# Side-chain swaps in a minibinder for a helix-turn-helix regulator

The target is a helix-turn-helix transcriptional regulator from Hyphomicrobiales.

Target sequence: MASDQEKFEKQERAKRLKAARETAGISGPKGVVSASDGQINENVYKGHESGRNGFSVSDGRVYADLFDVSLEWLYLGEGSPTKSKPIARKAKGETEVKELLRQIEGLPEAAIEPLWGLVTFYLPKGDDQSEDSPSRDQSEPASLHRV

Starting binder: SHAAEKREYESNRAVSLGTADMLERAGKLDSARRLRDFLEDIKEGFEEYARVTEKVERRAAAQ

This is the structural model for those sequences.
């Protein structure tokens, strides 16, 4: 049976998740589906927000980004719910990043791919579509992409 | 995984710093400076991302 500690922490994460959604002005699990462009499964989210199911750190990252809160606060209950925006999020898309890189005079074409790898790490992603994923179904993540 | 993300980040950063060194040797000092400034902005973002992720993962594993 789950320990009292595990049960308590699932409930506390769920409370913070609900508070984050409400502060973001999102009107329930259907609103979460809309705000994520259908990338979050409604039933999975309900289980997480109710405290019935625990959510992973990976799920928490998606929710923290969607609701614009600190992952540290959401998952651990530490610090402020307000998050510092990562610097890499200033770029809004592939074309904008490529234009930035093109402005560096003398940059060889071969240098573009490593630089692109650094920036795409922080750009909005779909779900956890990994190129090297196992052949089998993975654990059910809440996100599909850029949330 | 975060470990894979960190390895890829460090590899790409190392190559890109080499590019900045090459631009400097070629006399393209403004280009080298711009590239290094860009890399520093990314580094600050990655370090904060990594700090938070590693703290949360450590705490989750201690459960």
């Amino acid at each position: 049976m789950a320990s009292d500690q595990e049960k308590f922490e699932k409930q506390e994460r769920a409370k913070r998740l609900k508070a984050a959604r409400e502060t973001a002005g999102i009107s329930g699990p259907k609103g979460v589906v809309s705000a994520s462009d259908g990338q979050i499964n409604e039933n999975v989210y309900k289980g997480h927000e109710s405290g019935r199911n625990g959510f992973s750190v990976s799920d928490g990252r998606v929710y923290a980004d969607l609701f614009d809160v600190s992952l540290e606060w959401l998952y651990l209950g530490e610090g402020s719910p307000t998050k510092s925006k990562p610097i890499a999020r200033k770029a809004k898309g592939e074309t904008e990043v490529k234009e930035l890189l093109r402005q560096i005079e003398g940059l060889p074409e071969a240098a573009i791919e490593p630089l692109w790898g650094l920036v795409t790490f922080y750009l909005p992603k779909g779900d956890d579509q990994s190129e090297d994923s196992p052949s089998r179904d993975q654990s059910e993540p809440a996100s599909l992409h850029r949330v | 995984s975060h470990a894979a993300e960190k390895r890829e980040y460090e590899s790409n950063r190392a190559v890109s710093l080499g590019t900045a060194d090459m631009l400097e040797r070629a006399g393209k000092l403004d280009s080298a400076r711009r590239l290094r400034d860009f890399l520093e902005d990314i580094k600050e973002g990655f370090e904060e991302y990594a700090r938070v992720t590693e703290k949360v993962e450590r705490r989750a594993a201690a459960q």

All structures and binding effects described here are inferred by computation, and none has been observed experimentally.

## The inner stretches of both helices

What happens when the starting binder takes L23M, S31L, L35E and L39M together?

The variant is strongly disfavored by the calculation, so the starting binder remains the template, the best design so far. In the template, L23 rests on target G106, S31 hydrogen-bonds to the backbone of target E105, L35 packs against target I104 and L115, and L39 only grazes the target. The variant has no reliable modelled pose. Putting a charge on the nonpolar patch under position 35 is a plausible cause, but no swap is tested separately.

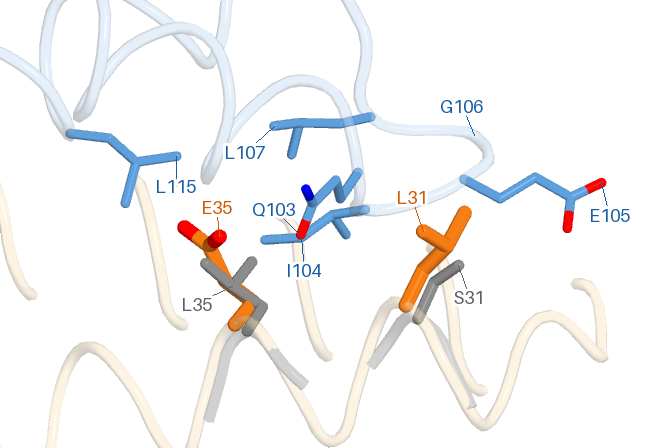
L35E and S31L, with the variant laid onto the earlier pose near target I104, E105 and L115; old side chains are gray, new ones orange and target residues blue. Dashes in these pictures mark polar contacts in a single prediction; the description keeps to bonds found in a majority of the models.

How does V15A, in the binder's first helix, fare?

The predicted effect is positive, and this variant becomes the template. Alanine packs against target P114 just as valine does, while binder Q63 gains a hydrogen bond to target R13 and some packing elsewhere is lost. A methyl group seems sufficient beside the proline ring, and alanine's greater preference for helices may also help.

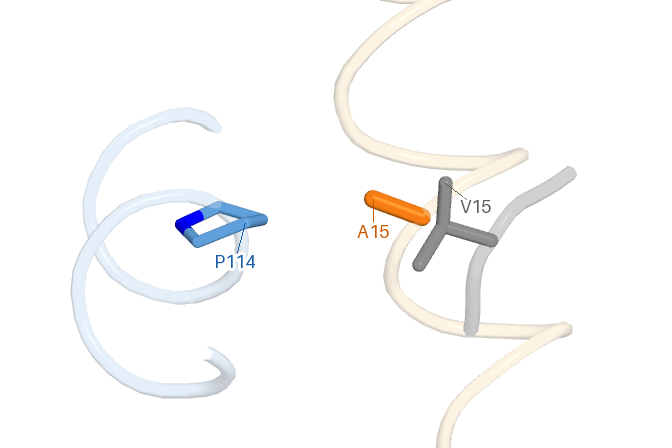
V15A beside target P114.

## Along the second helix

What does A50S do?

It is computed to be unfavorable. Neither side chain holds a steady contact with the target, and binder S16, L35 and F38 actually gain packing, so the contacts do not explain the result.

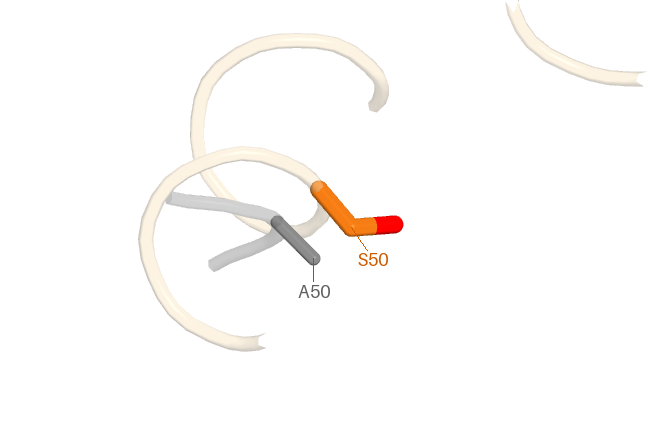
A50S, with no target residue close enough to draw.

And L35Y, near the start of this helix?

This swap is predicted to destabilize the complex. In the current template, leucine only brushes target I104, L107 and L115, whereas tyrosine packs against them. However, binder R34 loses its packing on target I104, and Y49 and V56 lose contacts farther along. A bulky ring may fill this patch at the expense of the rest of the helix.

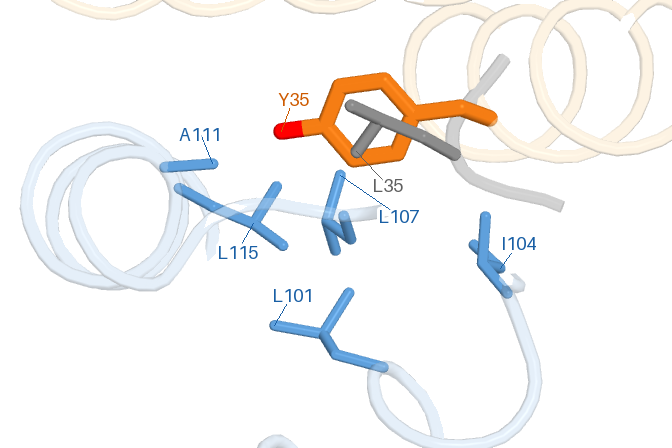
L35Y among target L101, I104, L107, A111 and L115.

What comes of combining E5Y, K28N, Y49M and T53F across the binder?

The combination is expected to reduce affinity. Y5 keeps the glutamate's packing on target F121, but N28 largely gives up the lysine's contact with target G106. M49 retains the tyrosine's partners, target R61 and F121, and adds V57, S58 and L71. F53 packs on target V57, where threonine made little contact with anything. The pose shifts, and binder Y9, R34 and F38 lose contacts, which may outweigh the local gains. No single swap can be blamed.

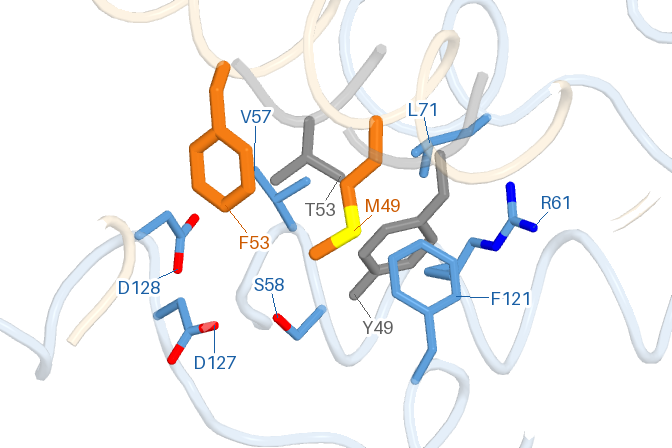
Y49M and T53F near target V57, S58, R61, L71 and F121.

What follows from reversing a charge with R34E?

The predicted effect is negative. Arginine hydrogen-bonds to target Q103 and lays its long side chain against target I104. Glutamate loses that bond and hardly reaches I104. A shorter, charged side chain probably offers too little to this nonpolar neighbor.

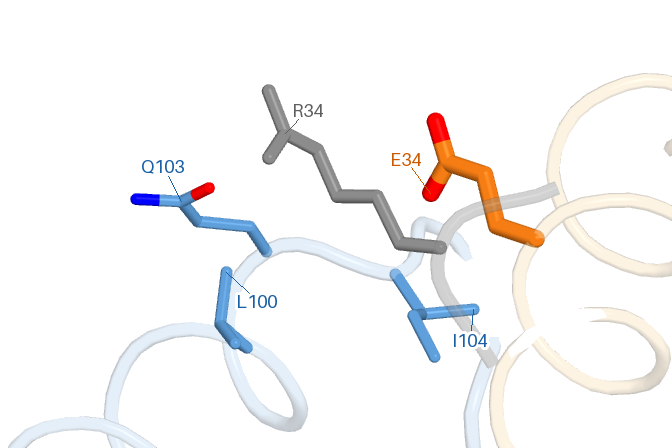
R34E near target L100, Q103 and I104.

How does the binder respond to V52H?

The calculation disfavors it. Valine packs on target E72, and histidine keeps that contact while adding a hydrogen bond to E72 and packing on target L71. Elsewhere, binder F38 loses target Y122 and binder Q63 loses its bond to target R13. The new hydrogen bond may not repay the cost of fitting a larger, polar ring here.

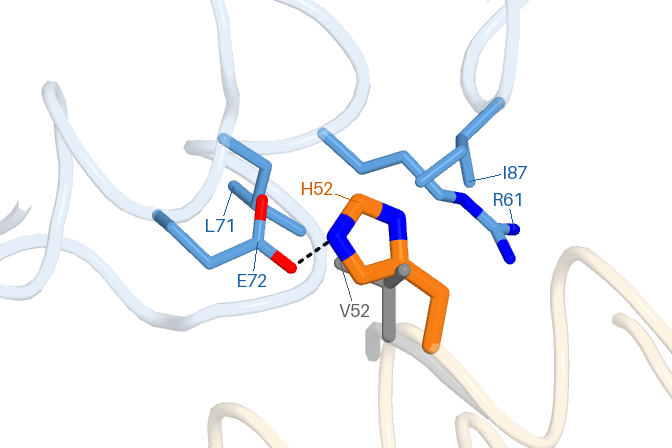
V52H near target R61, L71, E72 and I87.

What about S31V, just after the binder's loop?

S31V is computed to be unfavorable. Serine lies lightly against target I104 and E105 in this template, while valine packs on target Q103 instead. The first helix gains hydrogen bonds to the target backbone, but binder Y9, T19 and L23 lose their packing on target F121, P108 and G106, respectively. The branched side chain may change how that helix is seated.

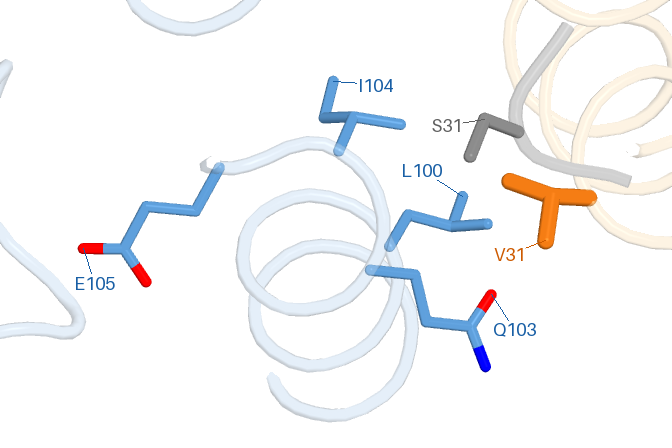
S31V near target L100, Q103, I104 and E105.

Where do L35F, E44K, Y49N and R59E lead when made together?

They are predicted to destabilize the complex severely, and no dependable pose emerges. In the template, L35 and E44 touch the target only lightly, Y49 packs on target R61 and F121, and R59 packs on target L76 and forms a salt bridge with target E78. Removing the ring at 49 and placing an acid opposite E78 are both likely costs, though the swaps cannot be judged separately.

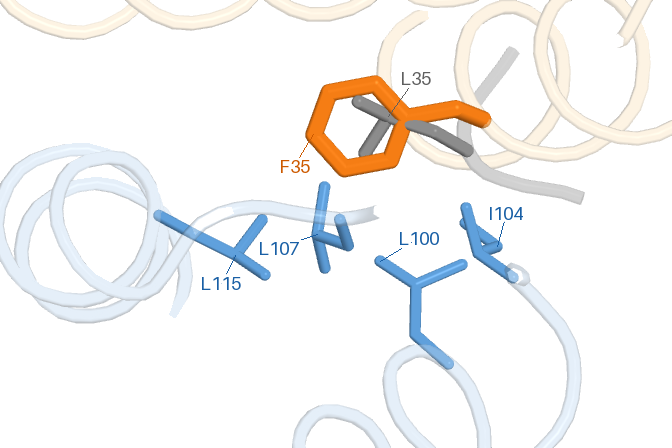
L35F with target L100, I104, L107 and L115.

## The middle of the first helix

What is the effect of N12Y?

It is expected to reduce affinity. Asparagine already packs on target P114 and L118, and tyrosine extends that contact to target G117. Binder L35 and F38 gain some packing, but F38 loses target Y122 and Q63 loses its bond to target R13. The contacts give no clear cause, although a compact side chain may suit this spot better.

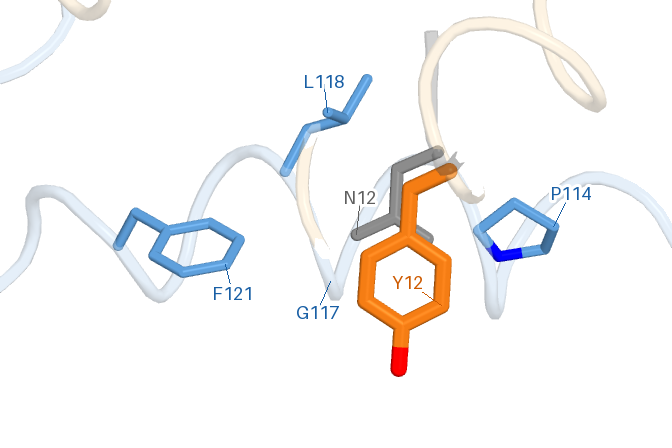
N12Y against target P114, G117, L118 and F121.

What changes with R13K, next door on the binder?

The predicted effect is negative here too. Both side chains are positively charged, and both only skim target L118. Binder F38 trades target Y122 for V119, and S16 and L35 gain packing, none of which clearly accounts for the outcome.

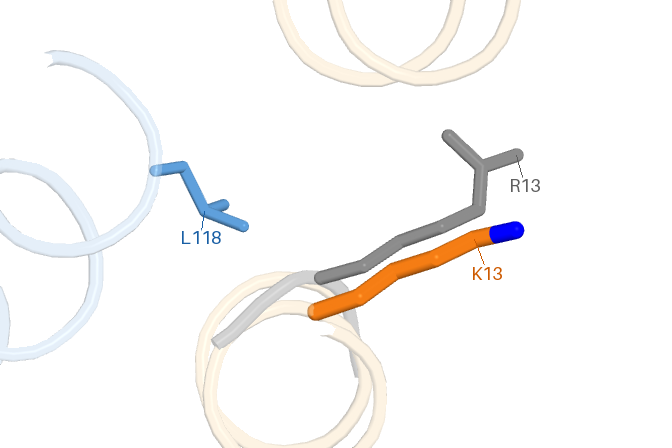
R13K beside target L118.

## The second helix between positions 31 and 53

How does S31T compare with the template?

It is disfavored by the calculation. Like valine, threonine packs on target Q103 in place of serine's light contact with target I104 and E105. The pose shifts, and binder Y9, T19 and L23 lose the same contacts as with S31V. Because threonine keeps a hydroxyl, added bulk or branching is a likelier problem than lost polarity.

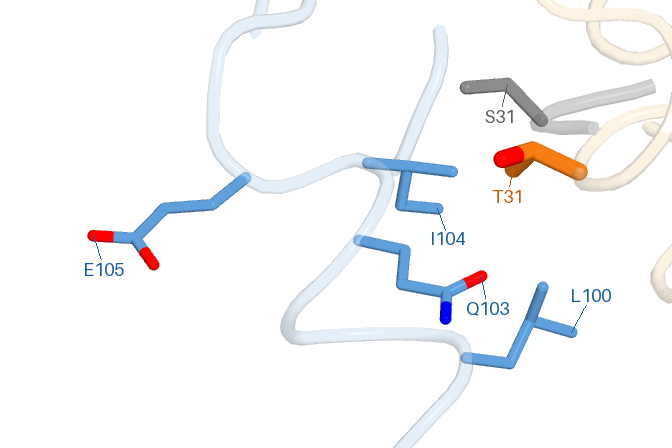
S31T near target L100, Q103, I104 and E105.

What results from R34I, F38L, G45K and T53V as a set?

The set is predicted to stabilize the complex, and all four swaps pass into the new template. I34 gives up the arginine's hydrogen bond to target Q103 but still packs on target I104. L38 merely grazes target L101, where phenylalanine packed against target E96, V97, L100, L115 and Y122. K45 replaces a glycine that made little contact, forming a salt bridge with target D65 and packing on target I87 and Y122. V53 packs on target V57, in place of threonine's faint contacts with target R61 and L71.

The pose shifts, bringing hydrogen bonds from the backbone of binder F46 to target Y122 and from binder E48 to target S70. The new charge pair, a helix stiffened by losing glycine and a smaller residue at 38 could each contribute, but none can be singled out.

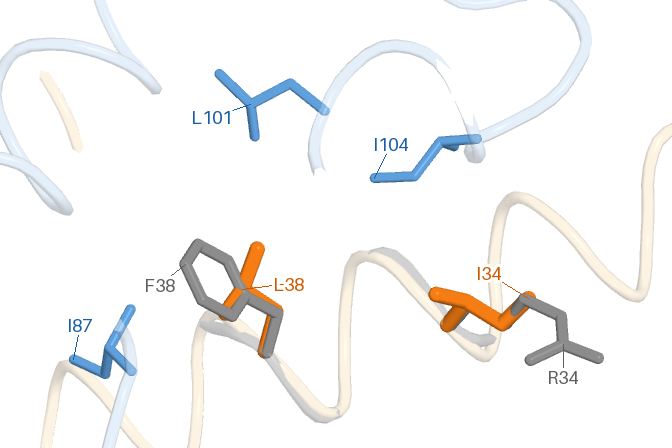
F38L and R34I, with the old binder laid onto the new pose near target I87, L101 and I104.

What does D41V do to this template?

The swap is computed to be unfavorable. Aspartate and valine both make only glancing contact with target I87. Farther along, binder E48 loses a hydrogen bond to the backbone of target E72, though it also escapes that residue's like charge, and binder Y49 loses its bond to target R61. Valine is a poor helix former and may disturb these contacts indirectly.

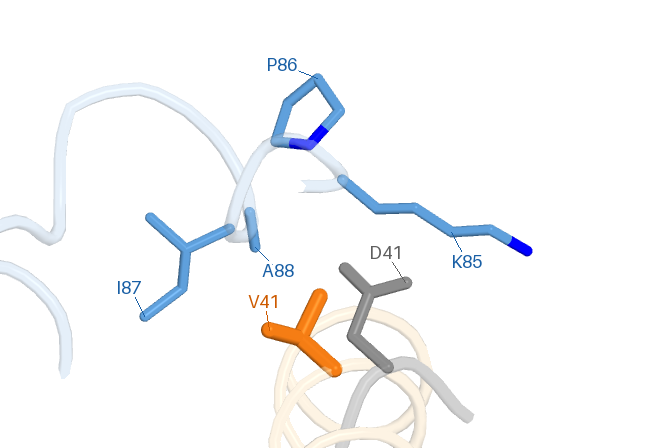
D41V beside target K85, P86, I87 and A88.

What happens when A50S is tried on the current template?

This time the predicted effect is neutral, and alanine stays. Again, neither residue has a lasting contact with the target. The earlier penalty may therefore depend on the surrounding sequence or pose.

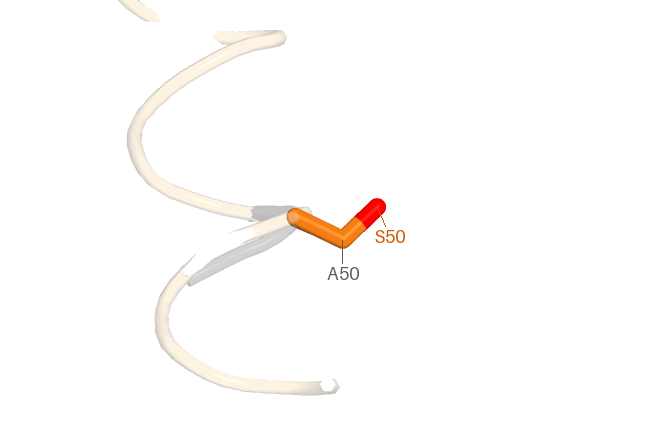
A50S on the current template, with no target residue near enough to draw.

## The outer stretches of both helices

How do Y9V, S31I, V52Y and V56I fare together?

They are expected to reduce affinity sharply, and the variant cannot be placed on the target with confidence. In the template, Y9 packs on target L118, S31 hydrogen-bonds to the backbone of target E105, and V56 rests on target Y75. V52 nestles among target V57, L71, E72, Y75 and L76. Crowding at 31 and 52 would fit the earlier single swaps at both positions, but the other changes may matter too.

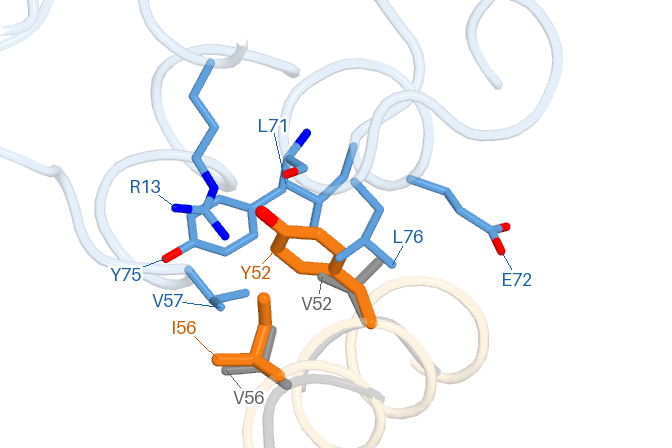
V52Y and V56I, with the variant laid onto the earlier pose near target V57, L71, E72, Y75 and L76.

What comes of H2F, at the binder's N-terminus?

The calculation favors it, and it joins the template. Neither histidine nor phenylalanine contacts the target steadily, but nearby binder E5 gains a salt bridge with target R61. The benefit is presumably indirect, perhaps through the way the start of the helix sits.

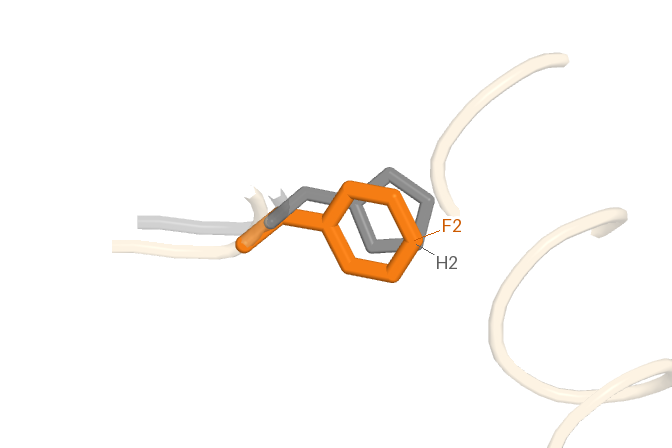
H2F, with no target residue within drawing range.

What is the outcome of E5A, T19E, L35I and K55R combined?

The predicted effect is strongly negative. A5 still packs on target F121 but cannot form the salt bridge with target R61. E19 keeps the threonine's contact with target A111 and extends to L107 and P108, bringing a charge onto a nonpolar surface. I35 adds target L107 to the leucine's partners, I104 and L115. R55 retains target L76 and the salt bridge with E78, but loses the lysine's bridge to E72. The lost charge pairs and the poorly matched glutamate are plausible causes, though none is isolated.

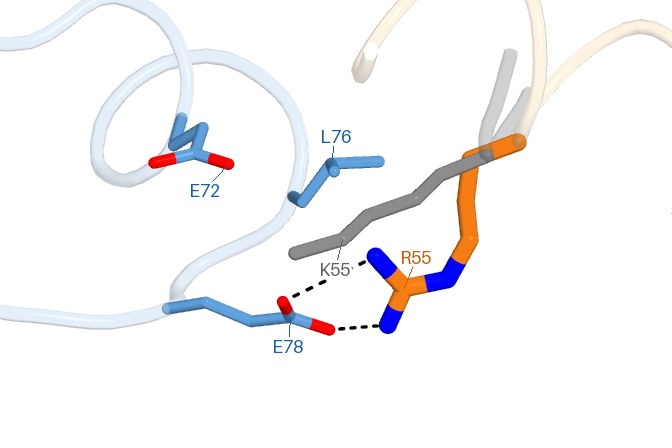
K55R near target E72, L76 and E78.

## The whole interface

The best design carries H2F, V15A, R34I, F38L, G45K and T53V, and is predicted to bind far better than the starting binder.

Final binder: SFAAEKREYESNRAASLGTADMLERAGKLDSARILRDLLEDIKEKFEEYARVVEKVERRAAAQ

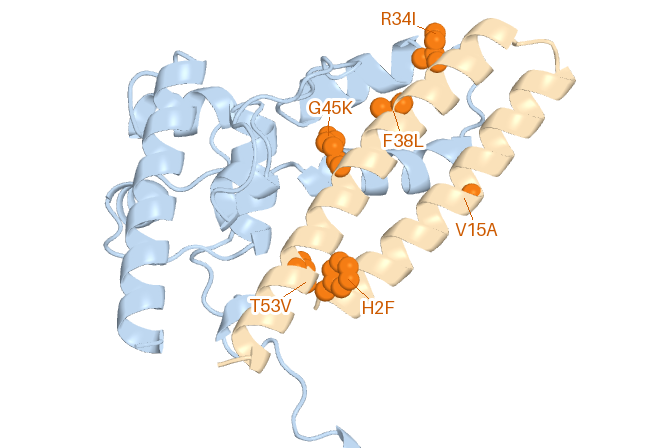
The final complex, with the target pale blue, the binder pale orange and side chains that differ from the start shown as orange spheres.

What does this target want from a binder?

The predictions favor modestly sized side chains along the target's largely nonpolar surface from L100 to L118. Binder N12 and A15 meet target P114, T19 meets A111, I34 and L35 cover I104, and L38 rests on L100. Y9 and I42 pack on target L118, and a small serine at 31 bonds to the backbone of target E105.

Farther along, the favored design sets aromatic F46 and Y49 against target F121, and compact valines at 52, 53 and 56 against the patch around target V57 and Y75. Complementary charges border this packing: binder E5 pairs with target R61, K28 with E105, K45 with D65, R51 and K55 with E72, and K55 and R59 with E78. Many of these roles rest on the modelled structure or on grouped swaps alone.

The calculations disfavor larger side chains at binder positions 12, 31, 35 and 52, even when they add contacts, as well as glutamate at 34 and valine at 41. Combinations that break salt bridges or put acids on nonpolar patches are also predicted to fare badly. Positions with little or no contact, such as 2 and 13, still deserve care, since the predictions favor phenylalanine and arginine there.